# Fitting a minibinder to a GFA family protein

How can a helical binder grip a surface made largely of loops, where oily and aromatic side chains lie among charged ones and exposed backbone? It has to cover the nonpolar patches without stranding polar groups that would otherwise bond to water. The target posing this problem is a GFA family protein from Pseudomonadota.

Target sequence: MLLKGSCHCRAVRFSVRSHTPVPYLHCYCSICRKTAGGSGSAINILGEAASLKITGKAHVAVYRPRRGLRHFCRKCGSALWISDARWAEWVYPFASALDTPLPVPRERQHILLDSKAPWVRVPSGGGEKRFRGYPREAIIDWHRKRKLLAP

Starting binder, 91 residues: GSSGLSKRSLRYARRLLRRLVKALGDNKRFRRLARELLRALENSSDAKARKRGRKVFREFEREARAAKLSPEAEEALAALRTVAFMAFVMA

Predicted complex (target, then binder):
């Protein structure tokens, strides 16, 4: 599935291919919480790094809190994608930066809750799974088991 | 398909694990868990290896946190946790 994304000011536009487009995995780590600027979590989509095409690359800024690189628009501040040279075949766009409609998840997982801000409410009930740390399935395994892989 | 982690990432993970095993007293249990974790990382393109790797890492982390770690060892554990997350979850 080809995913198209942009920053809010549209100085940066991009496309990336993903076989795992369902935005089911909510991360509550402090880096995601602080760099995304949202309501306490972020969702990253697993993409093929070789398929990443960027328009307006001169406007892409990079923040490196550890070894991973967080890419954002230097003009408007929009969080765009995460990359890491140690996993060079993958790239992780933020779901919030994607303009292509994503499949609506029937179930969600909430991870790294030990790092959640106290004011953030995590949904409860059927279809919501909560993890203090890491989940029990890789992104590709979660999609494959549910027959949700995209060509 | 993915073949798993790069040679660079595997060397990095091995360095972290050697440091952690030494900091934890270099006993047979930690050495075994480290070997199992490296094998899972080498094969992280395989679903069974990812599942085994998550299980082994949880065990390693639980045992390591039961011991009082120096700040340097805590930093190495945090770095290893990131490697495990990327290899076994974000794949």
């Amino acid at each position: 599935m080809l995913l198209k994304g942009s920053c809010h000011c549209r100085a940066v536009r991009f496309s990336v291919r993903s076989h795992t487009p369902v935005p089911y995995l909510h991360c509550y780590c402090s880096i995601c919480r602080k760099t995304a600027g949202g309501s306490g979590s972020a969702i990253n989509i697993l993409g093929e790094a070789a398929s990443l095409k960027i328009t307006g690359k001169a406007h892409v800024a990079v923040y490196r809190p550890r070894r991973g690189l967080r890419h954002f628009c230097r003009k408007c501040g929009s969080a765009l994608w995460i990359s890491d040279a140690r996993w060079a075949e993958w790239v992780y766009p933020f779901a919030s930066a994607l303009d292509t409609p994503l499949p609506v998840p029937r179930e969600r997982q909430h991870i790294l809750l030990d790092s959640k801000a106290p004011w953030v409410r995590v949904p409860s009930g059927g279809g919501e799974k909560r993890f203090r740390g890491y989940p029990r399935e890789a992104i590709i395994d979660w999609h494959r088991k549910r027959k949700l892989l995209a060509p | 398909g993915s073949s798993g982690l790069s040679k660079r990432s595997l060397r990095y993970a091995r360095r972290l694990l050697r440091r952690l095993v030494k900091a934890l007293g270099d006993n047979k249990r930690f050495r075994r868990l480290a070997r199992e974790l490296l094998r899972a990382l080498e094969n992280s393109s395989d679903a069974k290896a990812r599942k085994r790797g998550r299980k082994v890492f949880r065990e390693f982390e639980r045992e390591a946190r039961a011991a009082k770690l120096s700040p340097e060892a805590e930093e190495a554990l945090a770095a290893l946790r990131t490697v495990a997350f990327m290899a076994f979850v974000m794949a």

All structures and binding outcomes here are predictions, with no affinity measurements behind them.

At the start, the binder's helix 1 meets the target's R86, helix 3 lies along target residues Y134 to D141, and helix 4 and the tail reach the target's W87, Y92, Y134 and I139. Mutations always refer to the binder. Each variant is built on and compared with the reference, the best design so far.

## G1A + R54Y

What happens when the first residue becomes alanine and an arginine in helix 3 becomes tyrosine? The variant is a better predicted binder and becomes the reference. Binder R54 lay against the target's R136 and hydrogen-bonded to its backbone. Y54 gives up that bond but keeps the contact, plausibly helping by removing a positive charge beside another. Neither G1 nor A1 has a steady partner, so tyrosine is the likelier cause, though it is not tested alone.

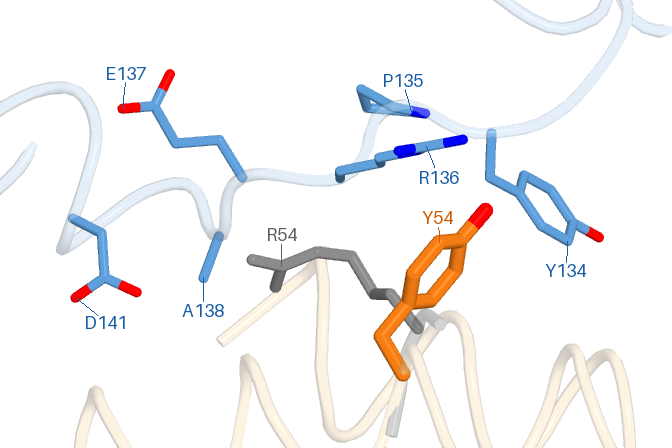
R54Y near target residues Y134 to A138 and D141, with the old side chain gray, the new one orange and the target's residues blue. These views use one predicted model apiece and draw its polar contacts as dashes; the text goes by what most predictions agree on, which may be fewer bonds.

## A79D + A91Q

Do polar replacements for alanine suit helix 4 and the tail? The pair is computed to be favorable and is carried forward. A79 had no steady partner, whereas D79 forms salt bridges with the target's R66 and R67. Q91 preserves alanine's backbone hydrogen bonds to target I139 and I140 and also rests against target W90. Either mutation could account for the gain.

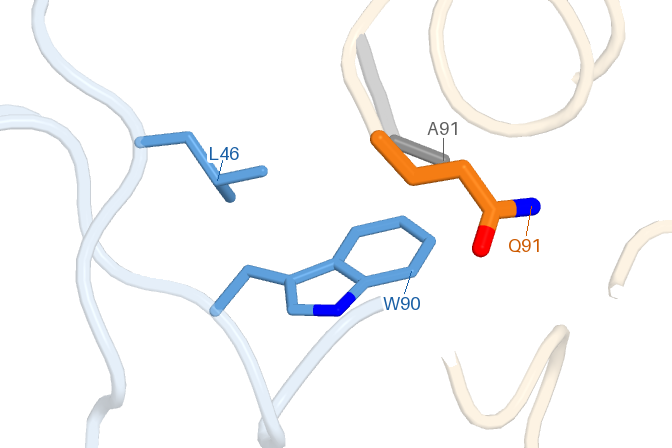
A91Q with the target's L46 and W90.

## K55D

What does reversing a charge in helix 3 do? It is predicted to strengthen binding, and D55 joins the reference. The lysine made no lasting contact, but aspartate forms a salt bridge with the target's R136. Binder R58 no longer sits close to that arginine, while binder K51 and Y54 gain contact with target R136 and P135, respectively. An acid appears to suit this positively charged spot.

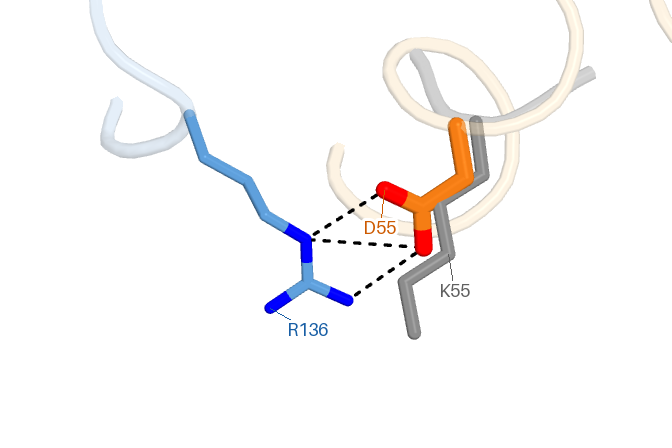
K55D with the target's R136.

## Y54R + Q91F

How does arginine at 54 fare alongside an aromatic final residue? The variant is far less likely to bind, by the model, and is dropped. In the reference, Y54 spans the target's Y134, P135 and R136 and hydrogen-bonds to the Y134 backbone. Arginine shifts to R136 and E137, leaving the first two behind. F91 keeps the tail's backbone bonds and adds side-chain contact with target I140, so the lost tyrosine is the more visible suspect.

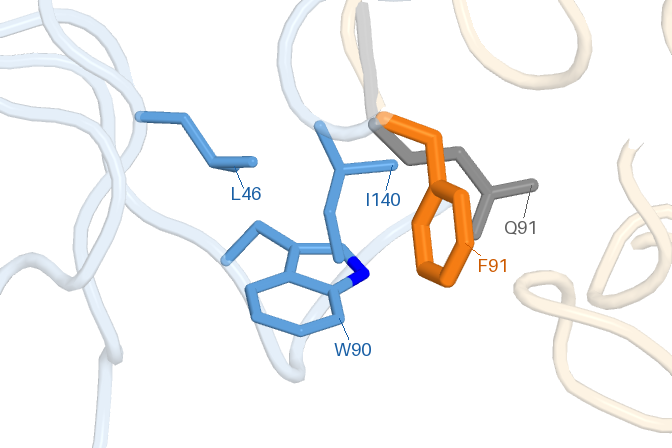
Q91F with the target's L46, W90 and I140.

## D55K + M90L

What if lysine returns to 55 and leucine replaces the methionine near the end of helix 4? The result is a much poorer predicted binder and is not kept. K55 cannot make aspartate's salt bridge with target R136. L90 still holds target Y92 but loses methionine's contact with I139. Aspartate has already outperformed lysine at 55, so leucine's share of the damage is uncertain.

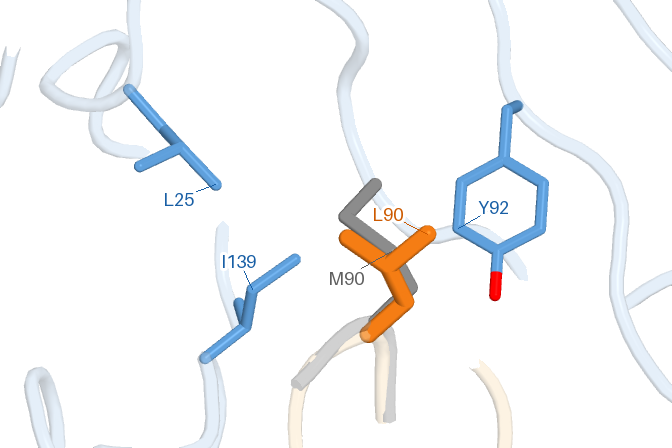
M90L with the target's L25, Y92 and I139.

## K51R

Does it matter which basic residue occupies 51 in helix 3? Predicted binding is about the same, and lysine stays. Both side chains lie against the target's R136. Arginine brings its charge close to that residue's own, apparently at little net cost.

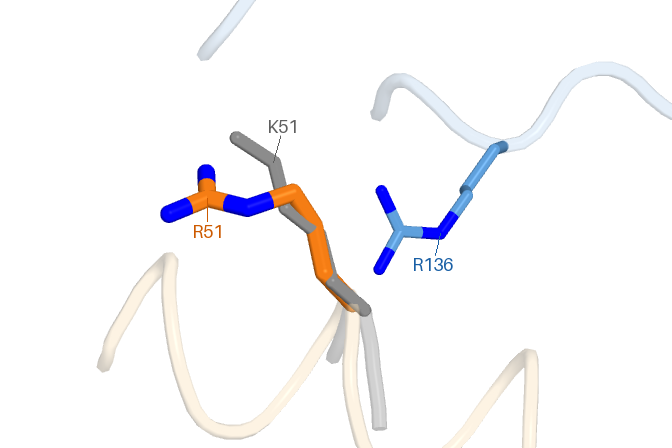
K51R with the target's R136.

## R50K

What about the opposite swap, one position earlier? It is predicted to weaken binding sharply, so R50 remains. Like arginine, lysine touches target A138 and forms a salt bridge with D141, and the local contacts do not explain the drop. Farther away, binder L5 loses target W90 and binder Y12 loses its hydrogen bond to R86. Arginine's broad, flat tip may help set the whole binder's position.

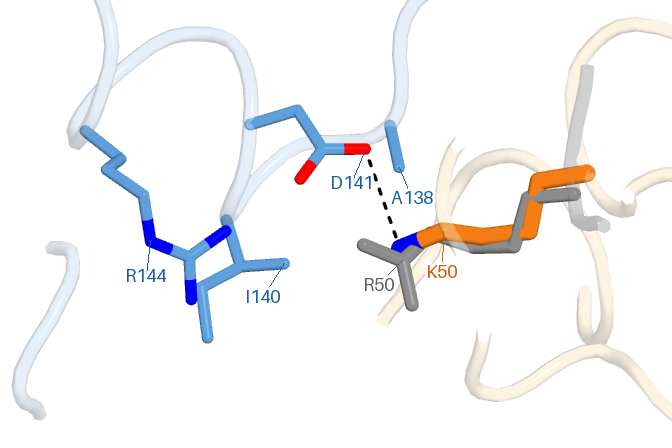
R50K with the target's A138, I140, D141 and R144.

## Y54R + V89L

Can arginine at 54 work with a larger side chain at 89 in helix 4? The combination is computed to be strongly unfavorable and is discarded. V89 touched the target's P135, while leucine spreads from Y134 to E137 and keeps the backbone bond to I139. However, R54 offers only a hydrogen bond to the R136 backbone in place of tyrosine's broad contact, and binder D55 loses its salt bridge. Extra contact at one position does not ensure a better interface.

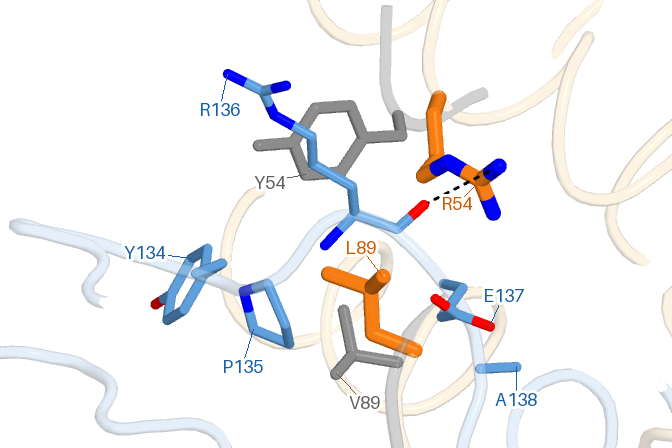
V89L and Y54R with target residues Y134 to A138.

## R50H + F85Y

What follows from histidine at 50 and an added hydroxyl on the ring at 85 in helix 4? This variant is much less likely to bind, by the model, and the reference stands. H50, shorter and mostly neutral, trades the salt bridge with target D141 for a hydrogen bond and no longer reaches A138. Y85 touches target I111 and Y134 just as phenylalanine did, which points toward position 50.

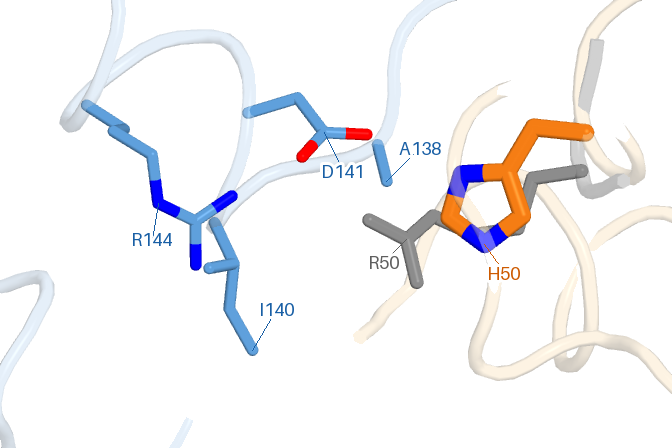
R50H with the target's A138, I140, D141 and R144.

## S9E + M90I

How do an acid in helix 1 and isoleucine at 90 affect the design? Together they are predicted to weaken binding greatly, and neither is kept. E9 loses serine's hydrogen bond to the backbone of target R86 and brings negative charge near target E89. I90 retains target I139 but loses both the side-chain contact and the backbone bond with Y92. Both changes are plausible liabilities.

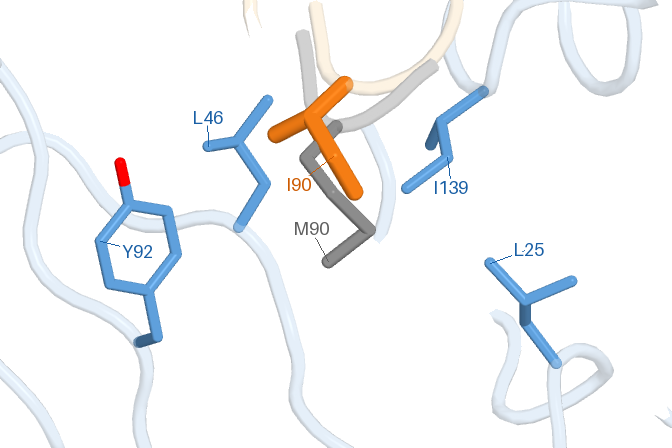
M90I with the target's L25, L46, Y92 and I139.

## Y54R + V89I

And if arginine at 54 is paired with isoleucine at 89? The variant is a poorer predicted binder and is set aside. I89 reproduces valine's contacts with target P135 and I139. R54 again abandons target Y134 and P135 for R136, and the salt bridge from binder D55 disappears. Every return to arginine has fared worse, which supports tyrosine at 54, although a second mutation was always present.

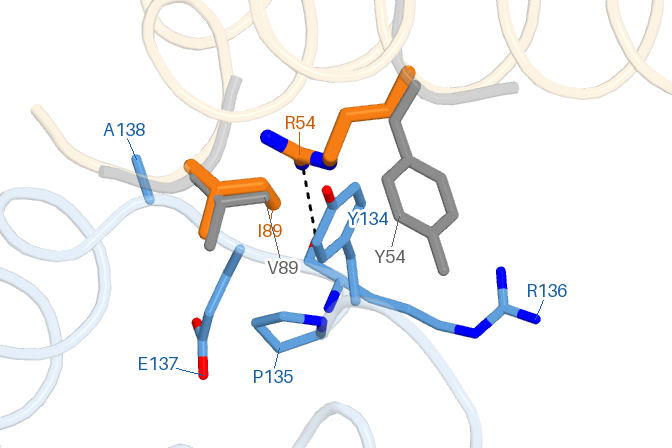
V89I and Y54R with target residues Y134 to A138.

## A78D + F85Y

What does tyrosine at 85 do when accompanied by a new acid in helix 4? The variant is more likely to bind, by the model, and becomes the reference. Position 78 has no steady partner before or after. Y85 stays against target Y134 but leaves I111, while binder M90 gains target L25 and Y134 and binder T82 gains W87. Helix 4 may be seated better, though neither mutation can be credited alone. The result also suggests that histidine drove the loss with R50H + F85Y.

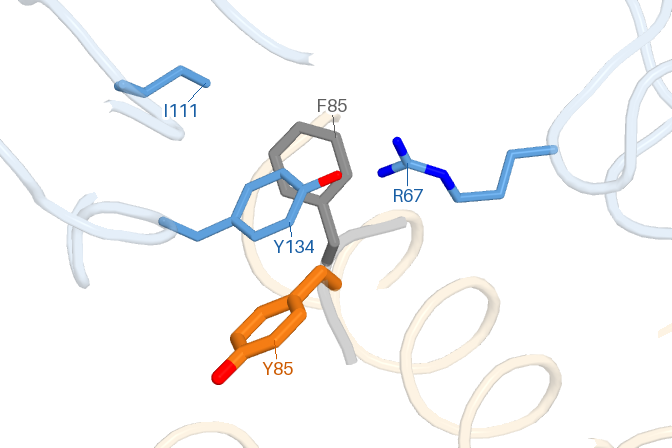
F85Y with the target's R67, I111 and Y134.

## A47K + Q91W

Is there room for lysine in helix 3 and tryptophan at the tail? The pair makes a far poorer predicted binder and is dropped. A47 only grazed the target's D141, and lysine lies against it without a salt bridge. W91 makes the same contacts as glutamine. Elsewhere, binder L5 shifts from target W90 to W87, and the charge of binder K51 nears target R136. These shifts do not clearly explain so large a loss.

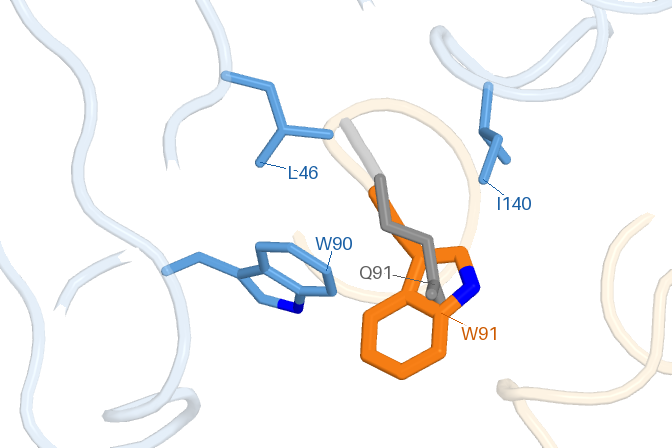
Q91W with the target's L46, W90 and I140.

## M86A

What happens when a methionine in helix 4 is trimmed to alanine? The mutation is computed to be favorable and enters the reference. M86 touched the target's W87 and Y92, whereas A86 sits against W87 and W90. New hydrogen bonds link binder S9 to target E89 and binder T82 to target W87. The smaller side chain probably lets the binder settle more snugly against this tryptophan-bearing loop.

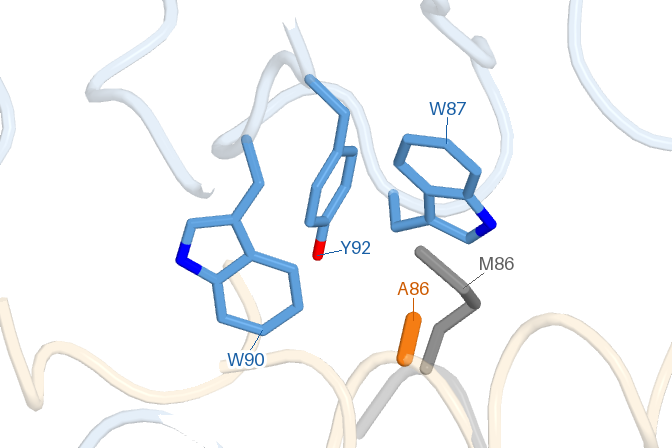
M86A with the target's W87, W90 and Y92.

## A1R + D79M

How does the binder respond to arginine at its first position and methionine at 79? The change is predicted to weaken binding severely and is not adopted. Like alanine, R1 only brushes the target. D79 formed salt bridges with target R66 and R86, but uncharged methionine merely skims R86. Binder S6 and S9 also lose their hydrogen bonds to target E89. Removing the acid is the likelier cause.

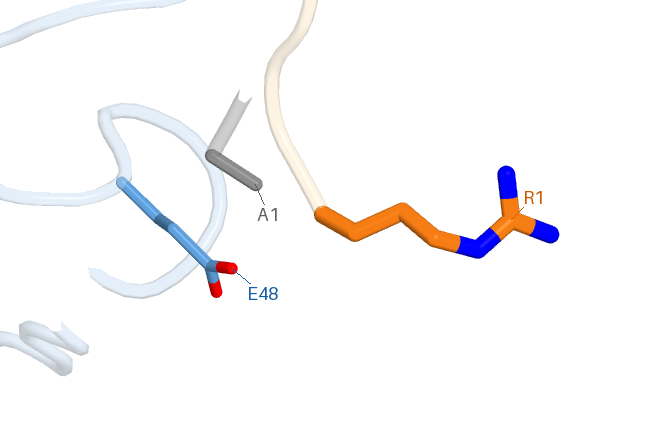
A1R near the target's E48, with the old binder laid onto the new pose.

## E75D

Does shortening an acid in helix 4 make a difference? The variant is about as likely to bind, by the model, so E75 stays. Both residues rest against the target's R66, and D75 adds a hydrogen bond through its backbone. Either length seems acceptable.

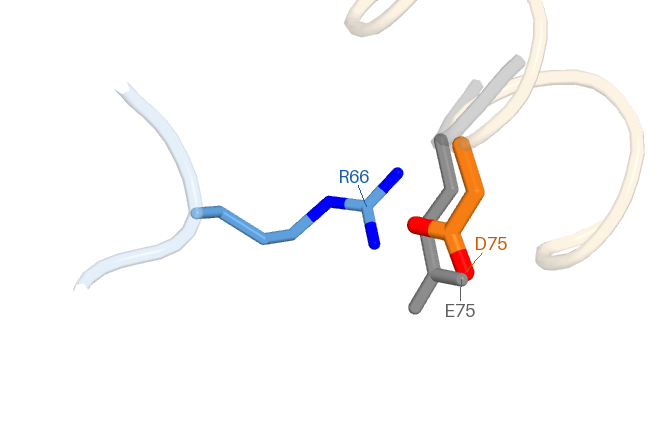
E75D with the target's R66.

## A1Y

What does an aromatic first residue contribute? Predicted binding is essentially unchanged, and A1 is retained. Alanine made glancing contact with the target's H19 and I140, while tyrosine lies more fully against H19. A contact at a probably mobile chain end may be worth little.

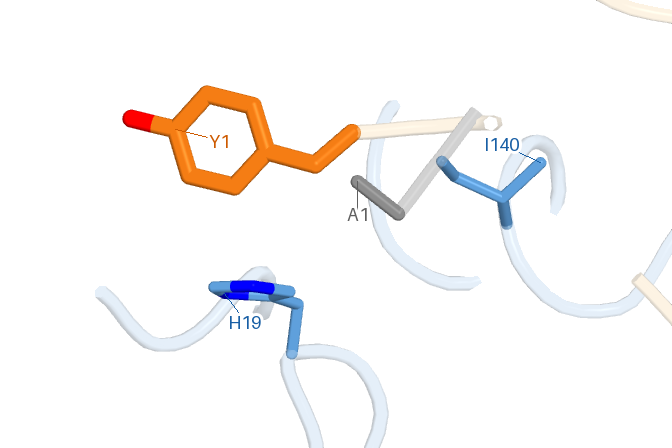
A1Y with the target's H19 and I140.

## M90Y

Can a ring stand in for methionine at 90? The swap is computed to be roughly neutral, and M90 stays. Tyrosine keeps the backbone bond to target Y92 and the contacts with Y92 and Y134, but gives up L25 and I139. Its broad face may compensate among these aromatic neighbors.

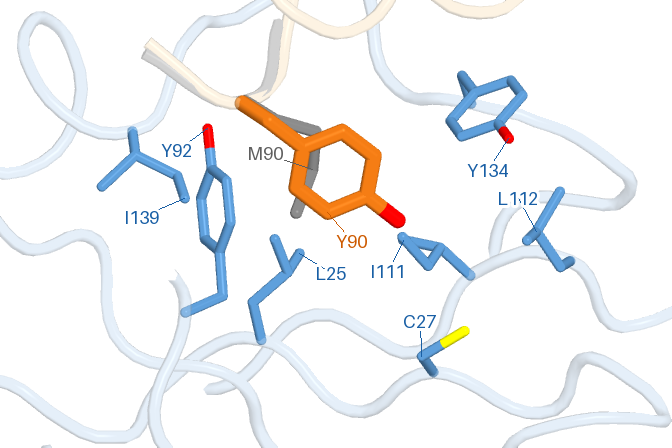
M90Y with surrounding target residues, including L25, Y92, Y134 and I139.

## The resulting design

The best design overall is the M86A variant, which carries G1A + R54Y + K55D + A78D + A79D + F85Y + M86A + A91Q. It is a far better predicted binder than the start, and its interface is modelled with confidence.

Final sequence: ASSGLSKRSLRYARRLLRRLVKALGDNKRFRRLARELLRALENSSDAKARKRGYDVFREFEREARAAKLSPEAEEALDDLRTVAYAAFVMQ

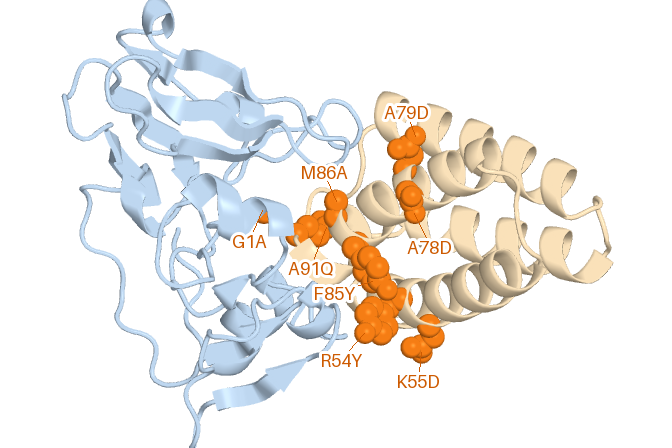
The whole final complex, with the target pale blue, the binder pale orange and side chains that differ from the start as orange spheres.

## What this target wants from a binder

The predictions favor acids facing the target's arginines: binder D55 at R136, and binder D79 at R66 and R86. Opposite target D141 they favor arginine at 50, where even lysine falls well short.

They also favor nonpolar side chains of suitable size. Binder Y54 covers target Y134 to R136, an aromatic at 85 meets Y134, and alanine at 86 fits beside W87 and W90. Methionine or tyrosine suits 90, against target Y92 and Y134. Binder V89, M90 and Q91 hydrogen-bond through their backbones to target I139, Y92 and I140, while binder S9 bonds to the loop holding R86 and E89.

The model argues against a positive charge at 55 and, less directly, at 54. Glutamate at 9, methionine at 79, leucine or isoleucine at 89 or 90, and aromatics at 91 appear only in poorer variants with a second mutation, so they call for caution without being ruled out. K51R, E75D and A1Y are tolerated but offer no predicted gain.